Scientist: The target is a GNAT family acetyltransferase from Bacillota: MHFSTDSNIPLNQLVNLYNDVGWSNYTTNPTKLKEAIINSLHVLSLWENETLIGLIRTVGDGVSIIYIQDLLILKPFQNKGLGSQLLTTTLNK

The starting nanobody, numbered sequentially along its chain, is: QVQLVESGGGVVQAGGSLRLSCAASGSISSNSIMAWYRQAPGNVRRLVAAITSGGRIINYEDSVRGRFTISRDNAENTVSLQMNSLKPEDTAIYYCNVQNVPPGRLGAEDSWGQGTQVTVSS

Computed backbone of the complex, before any changes:
């Protein structure tokens, strides 16, 4: 299990994560979703090997305001503190 | 597509043990997630346990934690569920699930077995 700050995430992994948690409206236009991730202020992803387990992204000016836009964990791995780890790690940056 | 076959279900007395096994045929990617779900009569299908391909991320439903153990054998393309200290409330149809995310394809490939009945009598 490892964290990554690389906002260039494979489309198949993004689509899988968003669809898994029921956010299928975000995956109707996968290219637009990927562009939104790339243009986010902060991106932190959680991986096991090549499997995207979770993602957090923030938006804002990085000075006056930082807003948590998305925080997702694959349903099978929810409720074991992974979302809190993503949040805490992102806020400490 | 992955085809899944469950085995190991049956009838057992409370306090007993069963081991479920699920054999996957077809190509399983190195980024797949394997899981067991269960559905009791009149209820929705709920997660029991899930395991990543590396085996390093494992999750259990709270009611089975400490009693059930999920394991996977990538060489045999199998996932197993060792169920100990069984209770009547564990009675359900247990389903094997594989979530595949192959490179170069959009959308998840979600495969389900037909289910195996587990009945725990008091």
């Amino acid at each position: 299990m490892h964290f990554s700050t690389d906002s260039n995430i494979p489309l198949n992994q993004l689509v899988n994560l968003y669809n898994d948690v029921g956010w299928s409206n975000y995956t109707t236009n996968p290219t637009k979703l990927k562009e939104a991730i790339i243009n986010s202020l902060h991106v932190l992803s959680l991986w096991e090997n090549e499997t995207l387990i979770g993602l957090i992204r923030t938006v804002g000016d990085g000075v006056s305001i930082i807003y948590i836009q998305d925080l997702l964990i694959l349903k099978p791995f929810q409720n074991k503190g992974l979302g809190s780890q993503l949040l805490t790690t992102t806020l400490n940056k | 597509q992955v085809q899944l076959v469950e085995s190991g279900g049956g009838v057992v007395q409370a306090g007993g043990s069963l081991r479920l096994s699920c054999a996957a045929s077809g190509s399983i990617s190195s980024n797949s997630i394997m899981a067991w779900y269960r559905q009791a009569p009149g209820n929705v299908r709920r997660l029991v346990a899930a395991i990543t391909s590396g085996g390093r991320i494992i999750n259990y439903e709270d009611s089975v934690r400490g009693r059930f153990t999920i394991s996977r054998d990538n060489a045999e393309n199998t996932v197993s569920l060792q169920m100990n200290s069984l209770k009547p409330e564990d009675t359900a149809i247990y389903y094997c699930n594989v979530q595949n995310v192959p490179p170069g394809r959009l959308g998840a490939e979600d495969s389900w077995g037909q289910g195996t009945q587990v009945t725990v009598s008091s």

Colleague: All structures and outcomes here are computed, and none has experimental confirmation.

Scientist: The first trial makes T52S in the nanobody's CDR2 and V101M in CDR3. T52 hydrogen-bonds to target E48 and touches F77; V101 meets target N12 and N16. Does this raise predicted binding?

Colleague: It doesn't; it lowers it. No reliable pose emerges, so the cause is unclear. The starting design stays as the template.

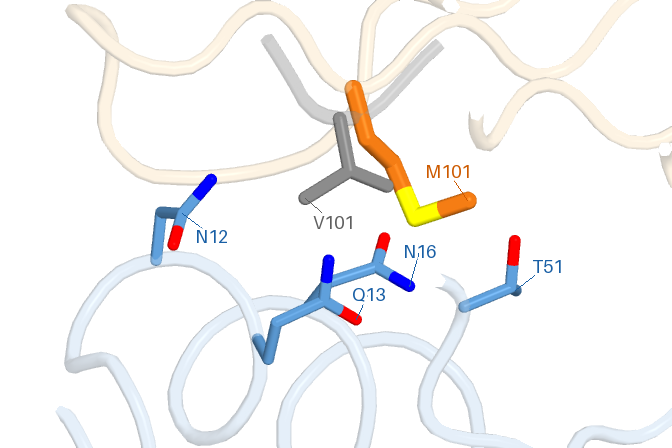
V101M near target N12, Q13 and N16, with the old side chain gray, the new one orange and target residues blue. Dashes in these pictures mark polar contacts in a single prediction; the discussion ignores those that don't recur across predictions.

Scientist: In CDR2, I57 nestles against target M1, E48, I53 and F77, while CDR3's G107 grazes target V15. With I57F and G107S, is modelled binding tighter, looser or the same?

Colleague: Looser, with no dependable placement. A rigid ring may fit that largely hydrophobic patch poorly.

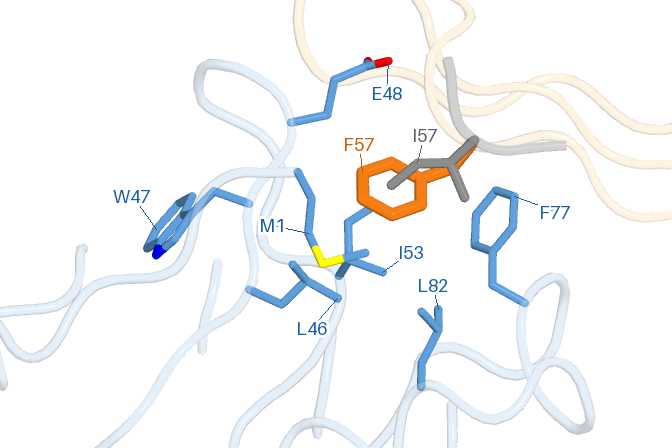
I57F beside target M1, E48, I53 and F77.

Scientist: Take I57L at that patch, with Q99R in CDR3, where glutamine hydrogen-bonds to target N16. Is the pair predicted to be deleterious?

Colleague: No, it is highly advantageous and becomes the template. L57 touches target M1, I53 and F77, while R99 keeps the N16 bond and adds a salt bridge to D20 on the same helix. Leucine's shape and the charge pairing may outweigh the costs: binder T52 and R56 lose hydrogen bonds to target E48, and binder R65 nears the like-charged target K80.

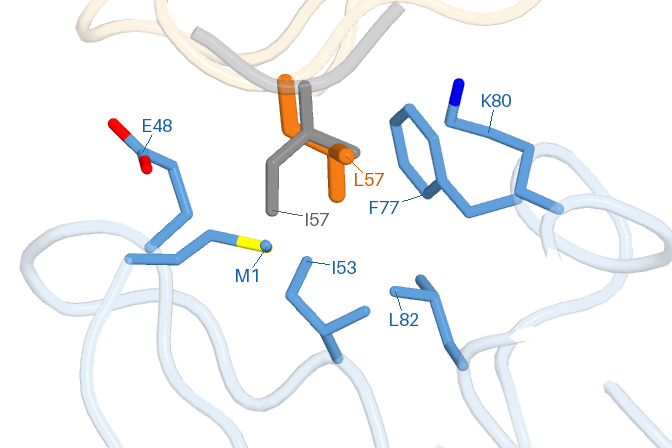
I57L among target M1, E48, I53 and F77.

Scientist: CDR2's R56 rests against target E48. How would you categorise the predicted effect of R56E with L57I, which restores isoleucine at the hydrophobic patch?

Colleague: Strongly affinity-reducing, without a credible pose. Glutamate could repel target E48, and leucine's fit is given up too.

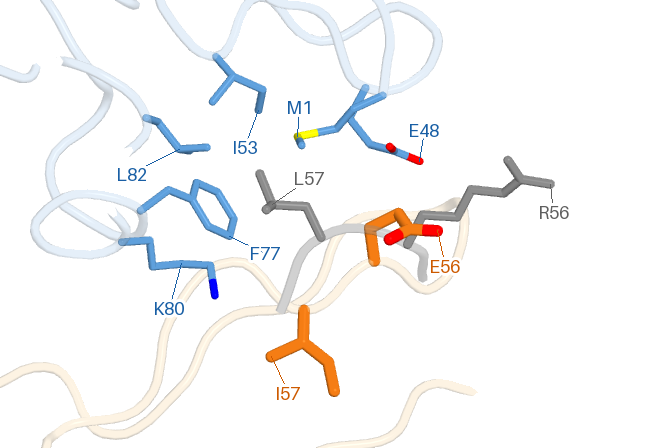
R56E and L57I overlaid on the template's pose, near target E48, I53 and F77.

Scientist: L57D alters the same patch contact, and L106A shortens a CDR3 residue touching target L11 and P30. Predicted gain, loss or wash?

Colleague: A large loss, and the binder finds no settled position. Both remove hydrophobic surface, and aspartate would probably bury a charge near target E48.

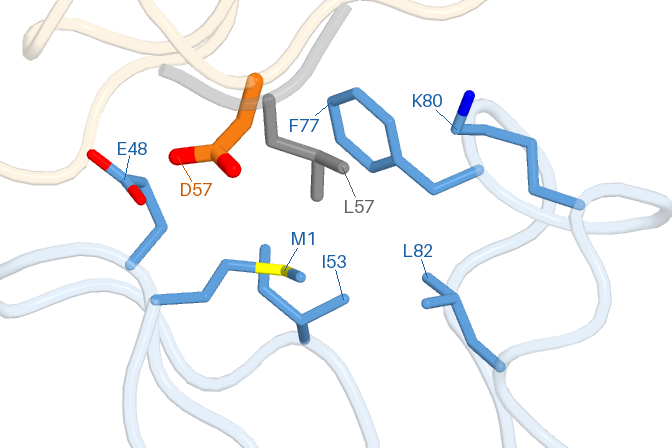
L57D overlaid on the template's pose, near target M1, E48, I53 and F77.

Scientist: T52 now leans on target E48 and F77, and CDR3's P102 makes a backbone hydrogen bond to target N12. Do T52H and P102Y improve modelled binding?

Colleague: Yes, and both enter the template. H52 touches target E48 and hydrogen-bonds to T51, which also gains a bond from CDR1's N31. Y102 keeps the backbone bond. Polar anchoring at T51 may explain the gain, despite binder I58 losing its backbone bond to target K80 and I33 and R56 losing some packing.

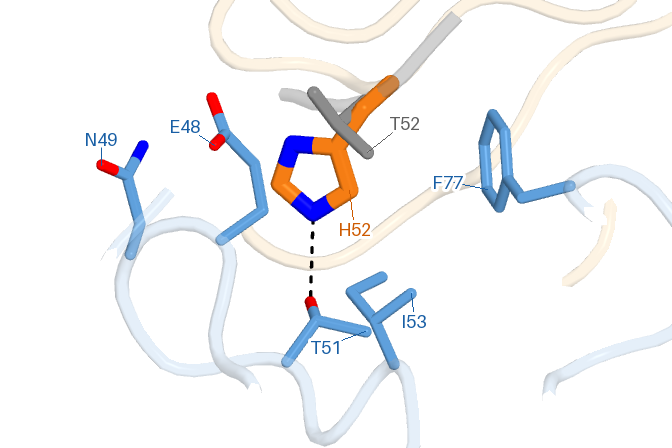
T52H beside target E48, T51 and F77.

Scientist: H52T replaces that partner of target T51, and R99K changes the residue bridging to target D20. Does expected binding rise?

Colleague: It falls. Lysine keeps the salt bridge and T52 returns to target E48 and F77, but neither T52 nor binder N31 hydrogen-bonds to target T51. That may account for the drop, though lysine could contribute.

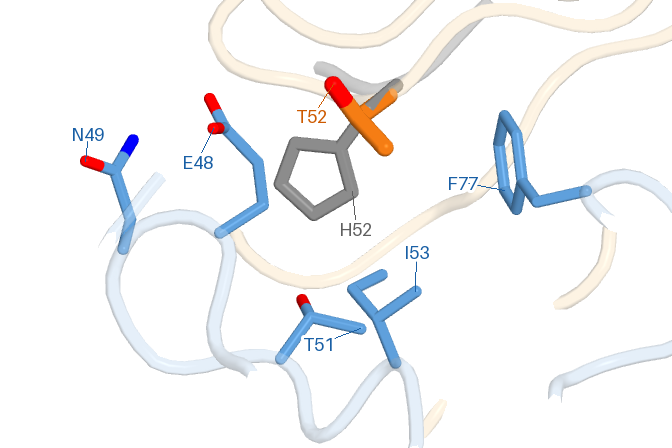
H52T beside target E48, T51 and F77.

Scientist: Y102 holds target N12 through its backbone, and its neighbour P103 only brushes N12. What is the predicted verdict on Y102F with P103T?

Colleague: About the same, so the template stands. The contacts persist, suggesting that the tyrosine hydroxyl and the proline ring matter little here.

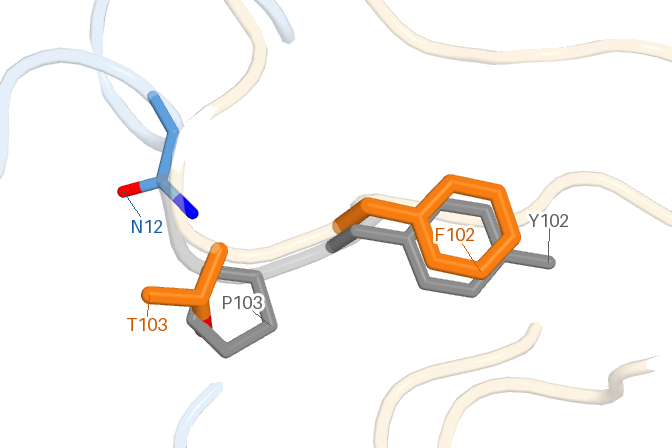
Y102F and P103T near target N12.

Scientist: In CDR2, A50 sits against target P76 and F77, and I58 skims target K80. Are A50G and I58Y deleterious in the prediction?

Colleague: Yes, severely, with no trustworthy pose. Glycine removes a methyl that may fit snugly against the target loop, though tyrosine's bulk could also interfere.

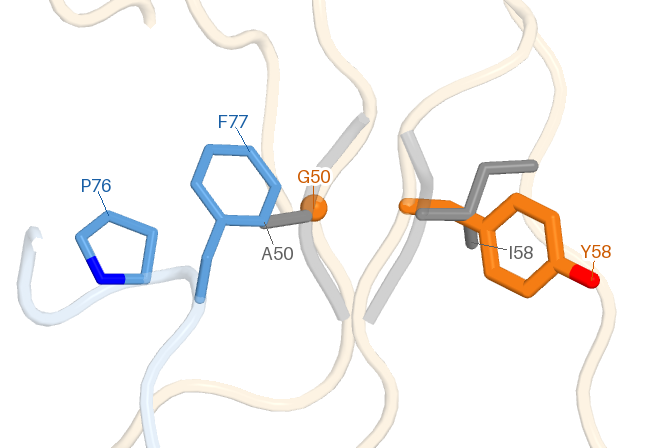
I58Y and A50G overlaid on the template's pose, near target P76 and F77.

Scientist: R56 now forms a salt bridge with target E48 and hydrogen-bonds to N49. CDR2's N59 bonds to the backbone of target P76 and Q78, touching F77 and K80. How do R56H and N59V affect computed affinity?

Colleague: They reduce it sharply, leaving the placement uncertain. Valine's side chain cannot hydrogen-bond, and mostly neutral histidine is probably a poor substitute in a salt bridge.

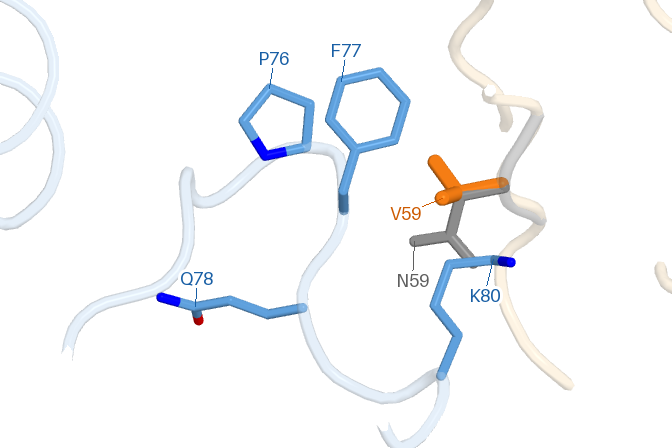
N59V overlaid on the template's pose, near target P76, F77, Q78 and K80.

Scientist: L57 touches target M1, E48, I53 and F77, and V101 lies against target N16. Are L57M and V101A a predicted gain, loss or wash?

Colleague: A loss. M57 keeps those neighbours and reaches target L82, but A101 merely grazes Q13, and binder R56 loses its bond to target N49. The extra reach apparently cannot compensate.

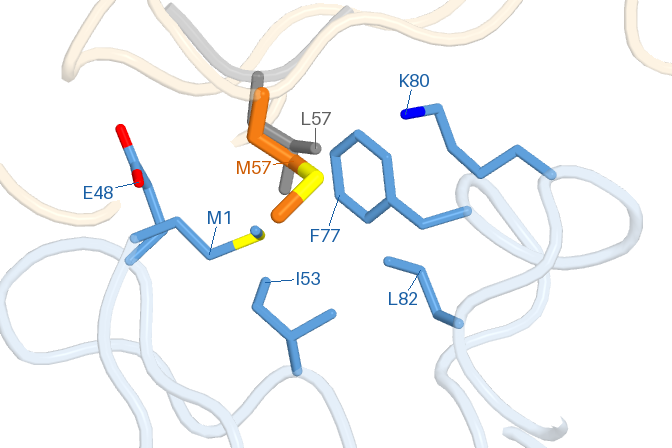
L57M among target M1, I53, F77 and L82.

Scientist: Is H52T with L57I an improvement in the model? These change the residues bonded to target T51 and seated in the hydrophobic patch.

Colleague: No, a large regression. T52 and the backbone of binder R56 hydrogen-bond to target E48, but the T51 bonds vanish, and I57 no longer touches E48. The E48 bonds seem a poor exchange for T51 anchoring and leucine's fit.

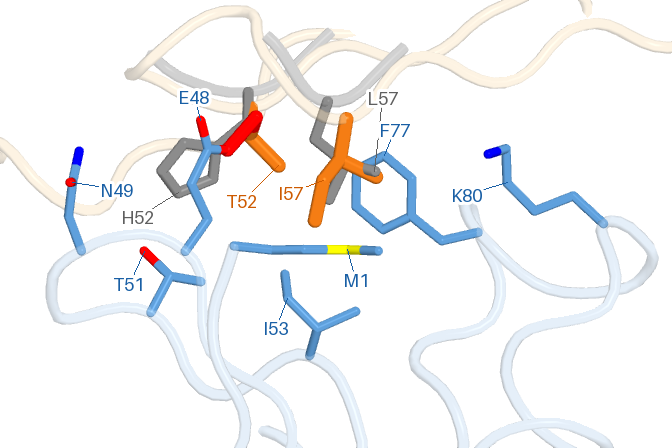
L57I and H52T near target E48, T51, I53 and F77.

Scientist: Now pair L57I at the patch with N59D, where asparagine grips the backbone of target P76 and Q78. Does that raise predicted binding?

Colleague: It lowers it greatly, and no convincing complex forms. Aspartate cannot donate hydrogen bonds to backbone carbonyls, which may compound the loss of leucine.

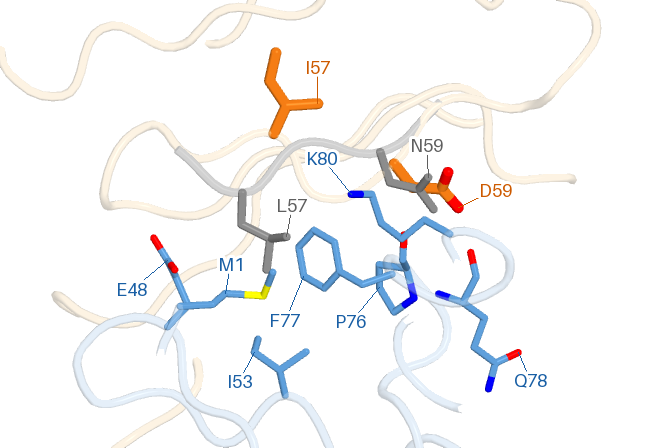
N59D and L57I overlaid on the template's pose, near target I53, P76, F77 and Q78.

Scientist: L57Y and V101H put rings at the hydrophobic patch and against target N16. Is modelled binding tighter, looser or the same?

Colleague: Much looser, without a reliable pose. As with phenylalanine, a ring at 57 may be too bulky, although histidine's share is unknown.

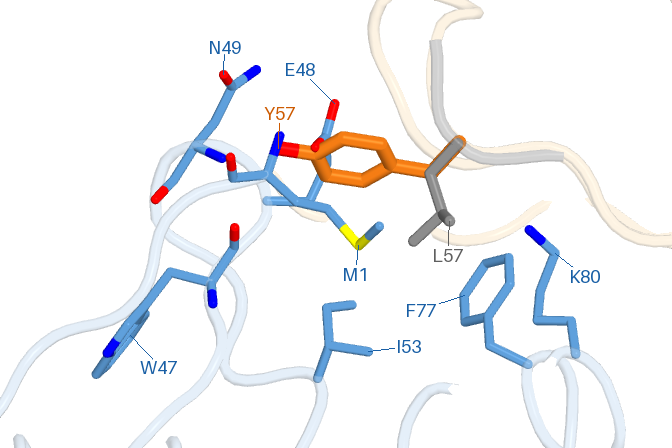
L57Y overlaid on the template's pose, near target M1, E48, I53 and F77.

Scientist: A50 contacts target P76 and F77, and CDR3's R105 lightly touches target N12. Are A50T and R105T expected to be deleterious?

Colleague: Yes, strongly, and the pose is unresolved. Together with the glycine variant, this hints that the space suits alanine's size, but neither replacement appears alone.

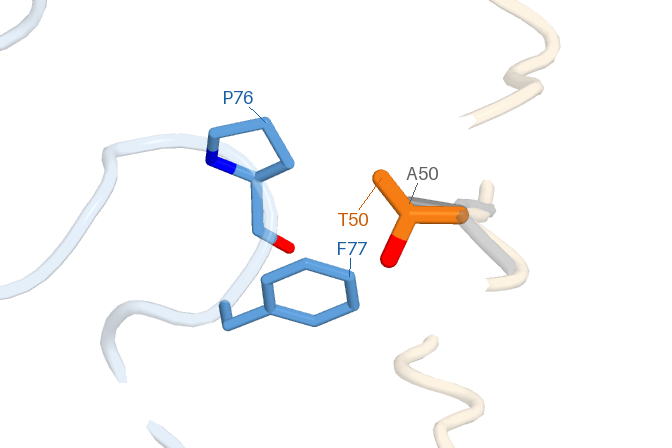
A50T overlaid on the template's pose, near target P76 and F77.

Scientist: How would you categorise I58V with R99V in the prediction? I58 hardly meets target K80, while R99 pairs with target D20.

Colleague: Strongly affinity-reducing, with no dependable placement. Valine cannot make the salt bridge, which seems likelier to matter than trimming a marginal contact.

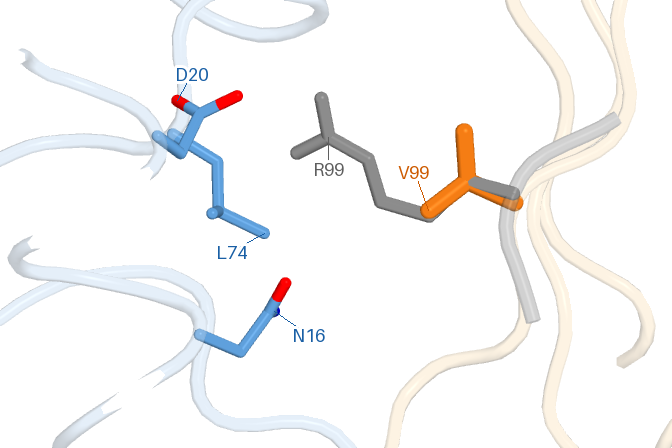
R99V overlaid on the template's pose, near target N16, D20 and L74.

Scientist: I58T and G107N put polar side chains where the binder only brushes target K80 and V15. Predicted gain, loss or wash?

Colleague: A gain, and both join the template. T58 makes a backbone hydrogen bond to target K80, while N107 grazes V15 and N19. Binder I33 gains contact with target P76, L106 with P30, and R99 bonds to N16 again. The benefit may come from the loops settling rather than from the new side chains directly.

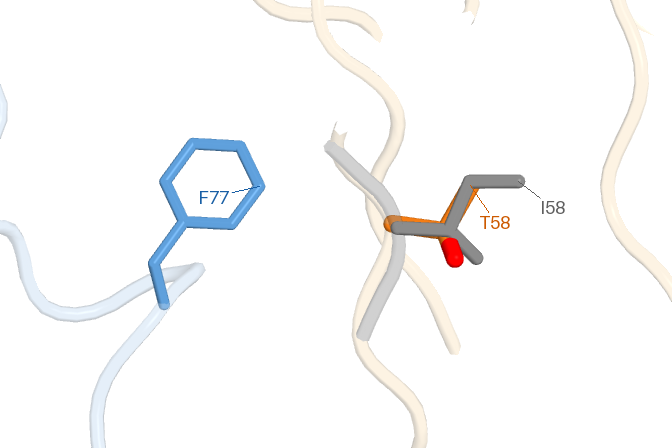
I58T near target F77.

Scientist: N31 touches target E50 and hydrogen-bonds to T51, and N59 holds the backbone of target P76 and Q78. Do N31Y and N59R improve computed binding?

Colleague: No, it is a large regression, with no credible pose. Both larger residues probably disrupt the short-range hydrogen bonds that asparagine makes.

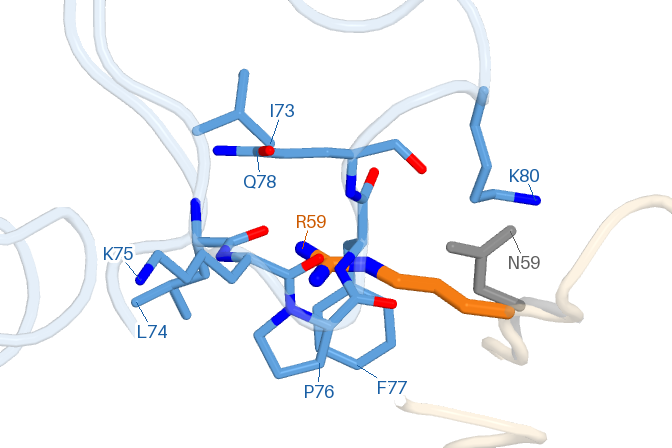
N59R overlaid on the template's pose, near target P76, F77, Q78 and K80.

Scientist: Which design is best overall?

Colleague: The one carrying T52H, I57L, I58T, Q99R, P102Y and G107N. Its interface is confidently modelled, and it is predicted to bind far better than the start.

Its sequence is: QVQLVESGGGVVQAGGSLRLSCAASGSISSNSIMAWYRQAPGNVRRLVAAIHSGGRLTNYEDSVRGRFTISRDNAENTVSLQMNSLKPEDTAIYYCNVRNVYPGRLNAEDSWGQGTQVTVSS

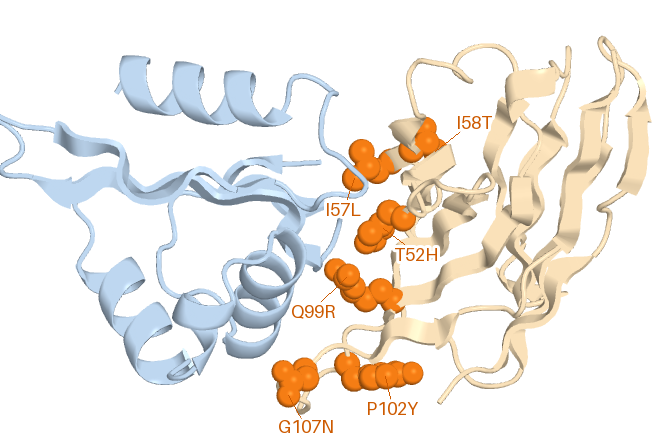
The final complex, with the target pale blue, the binder pale orange and side chains that differ from the start as orange spheres.

Scientist: What does this target want from a binder?

Colleague: Replacements come in pairs, so individual preferences are inferences. In CDR2, the predictions favor leucine at 57 against target M1, I53 and F77, a small alanine at 50 against P76 and F77, and asparagine at 59 for that loop's backbone. They favor binder H52 and N31 bonding to target T51, R56 pairing with target E48, and T58 with its backbone bonded to target K80.

In CDR3, they favor arginine at 99 for target N16 and D20, with V101 and L106 providing hydrophobic contact along that helix. Position 102 binds target N12 through its backbone and appears to accept tyrosine or phenylalanine.

They disfavor rings or isoleucine at 57, acidic residues at 56, 57 or 59, resizing alanine 50, and giving up the bonds to target T51, D20 or the P76 loop.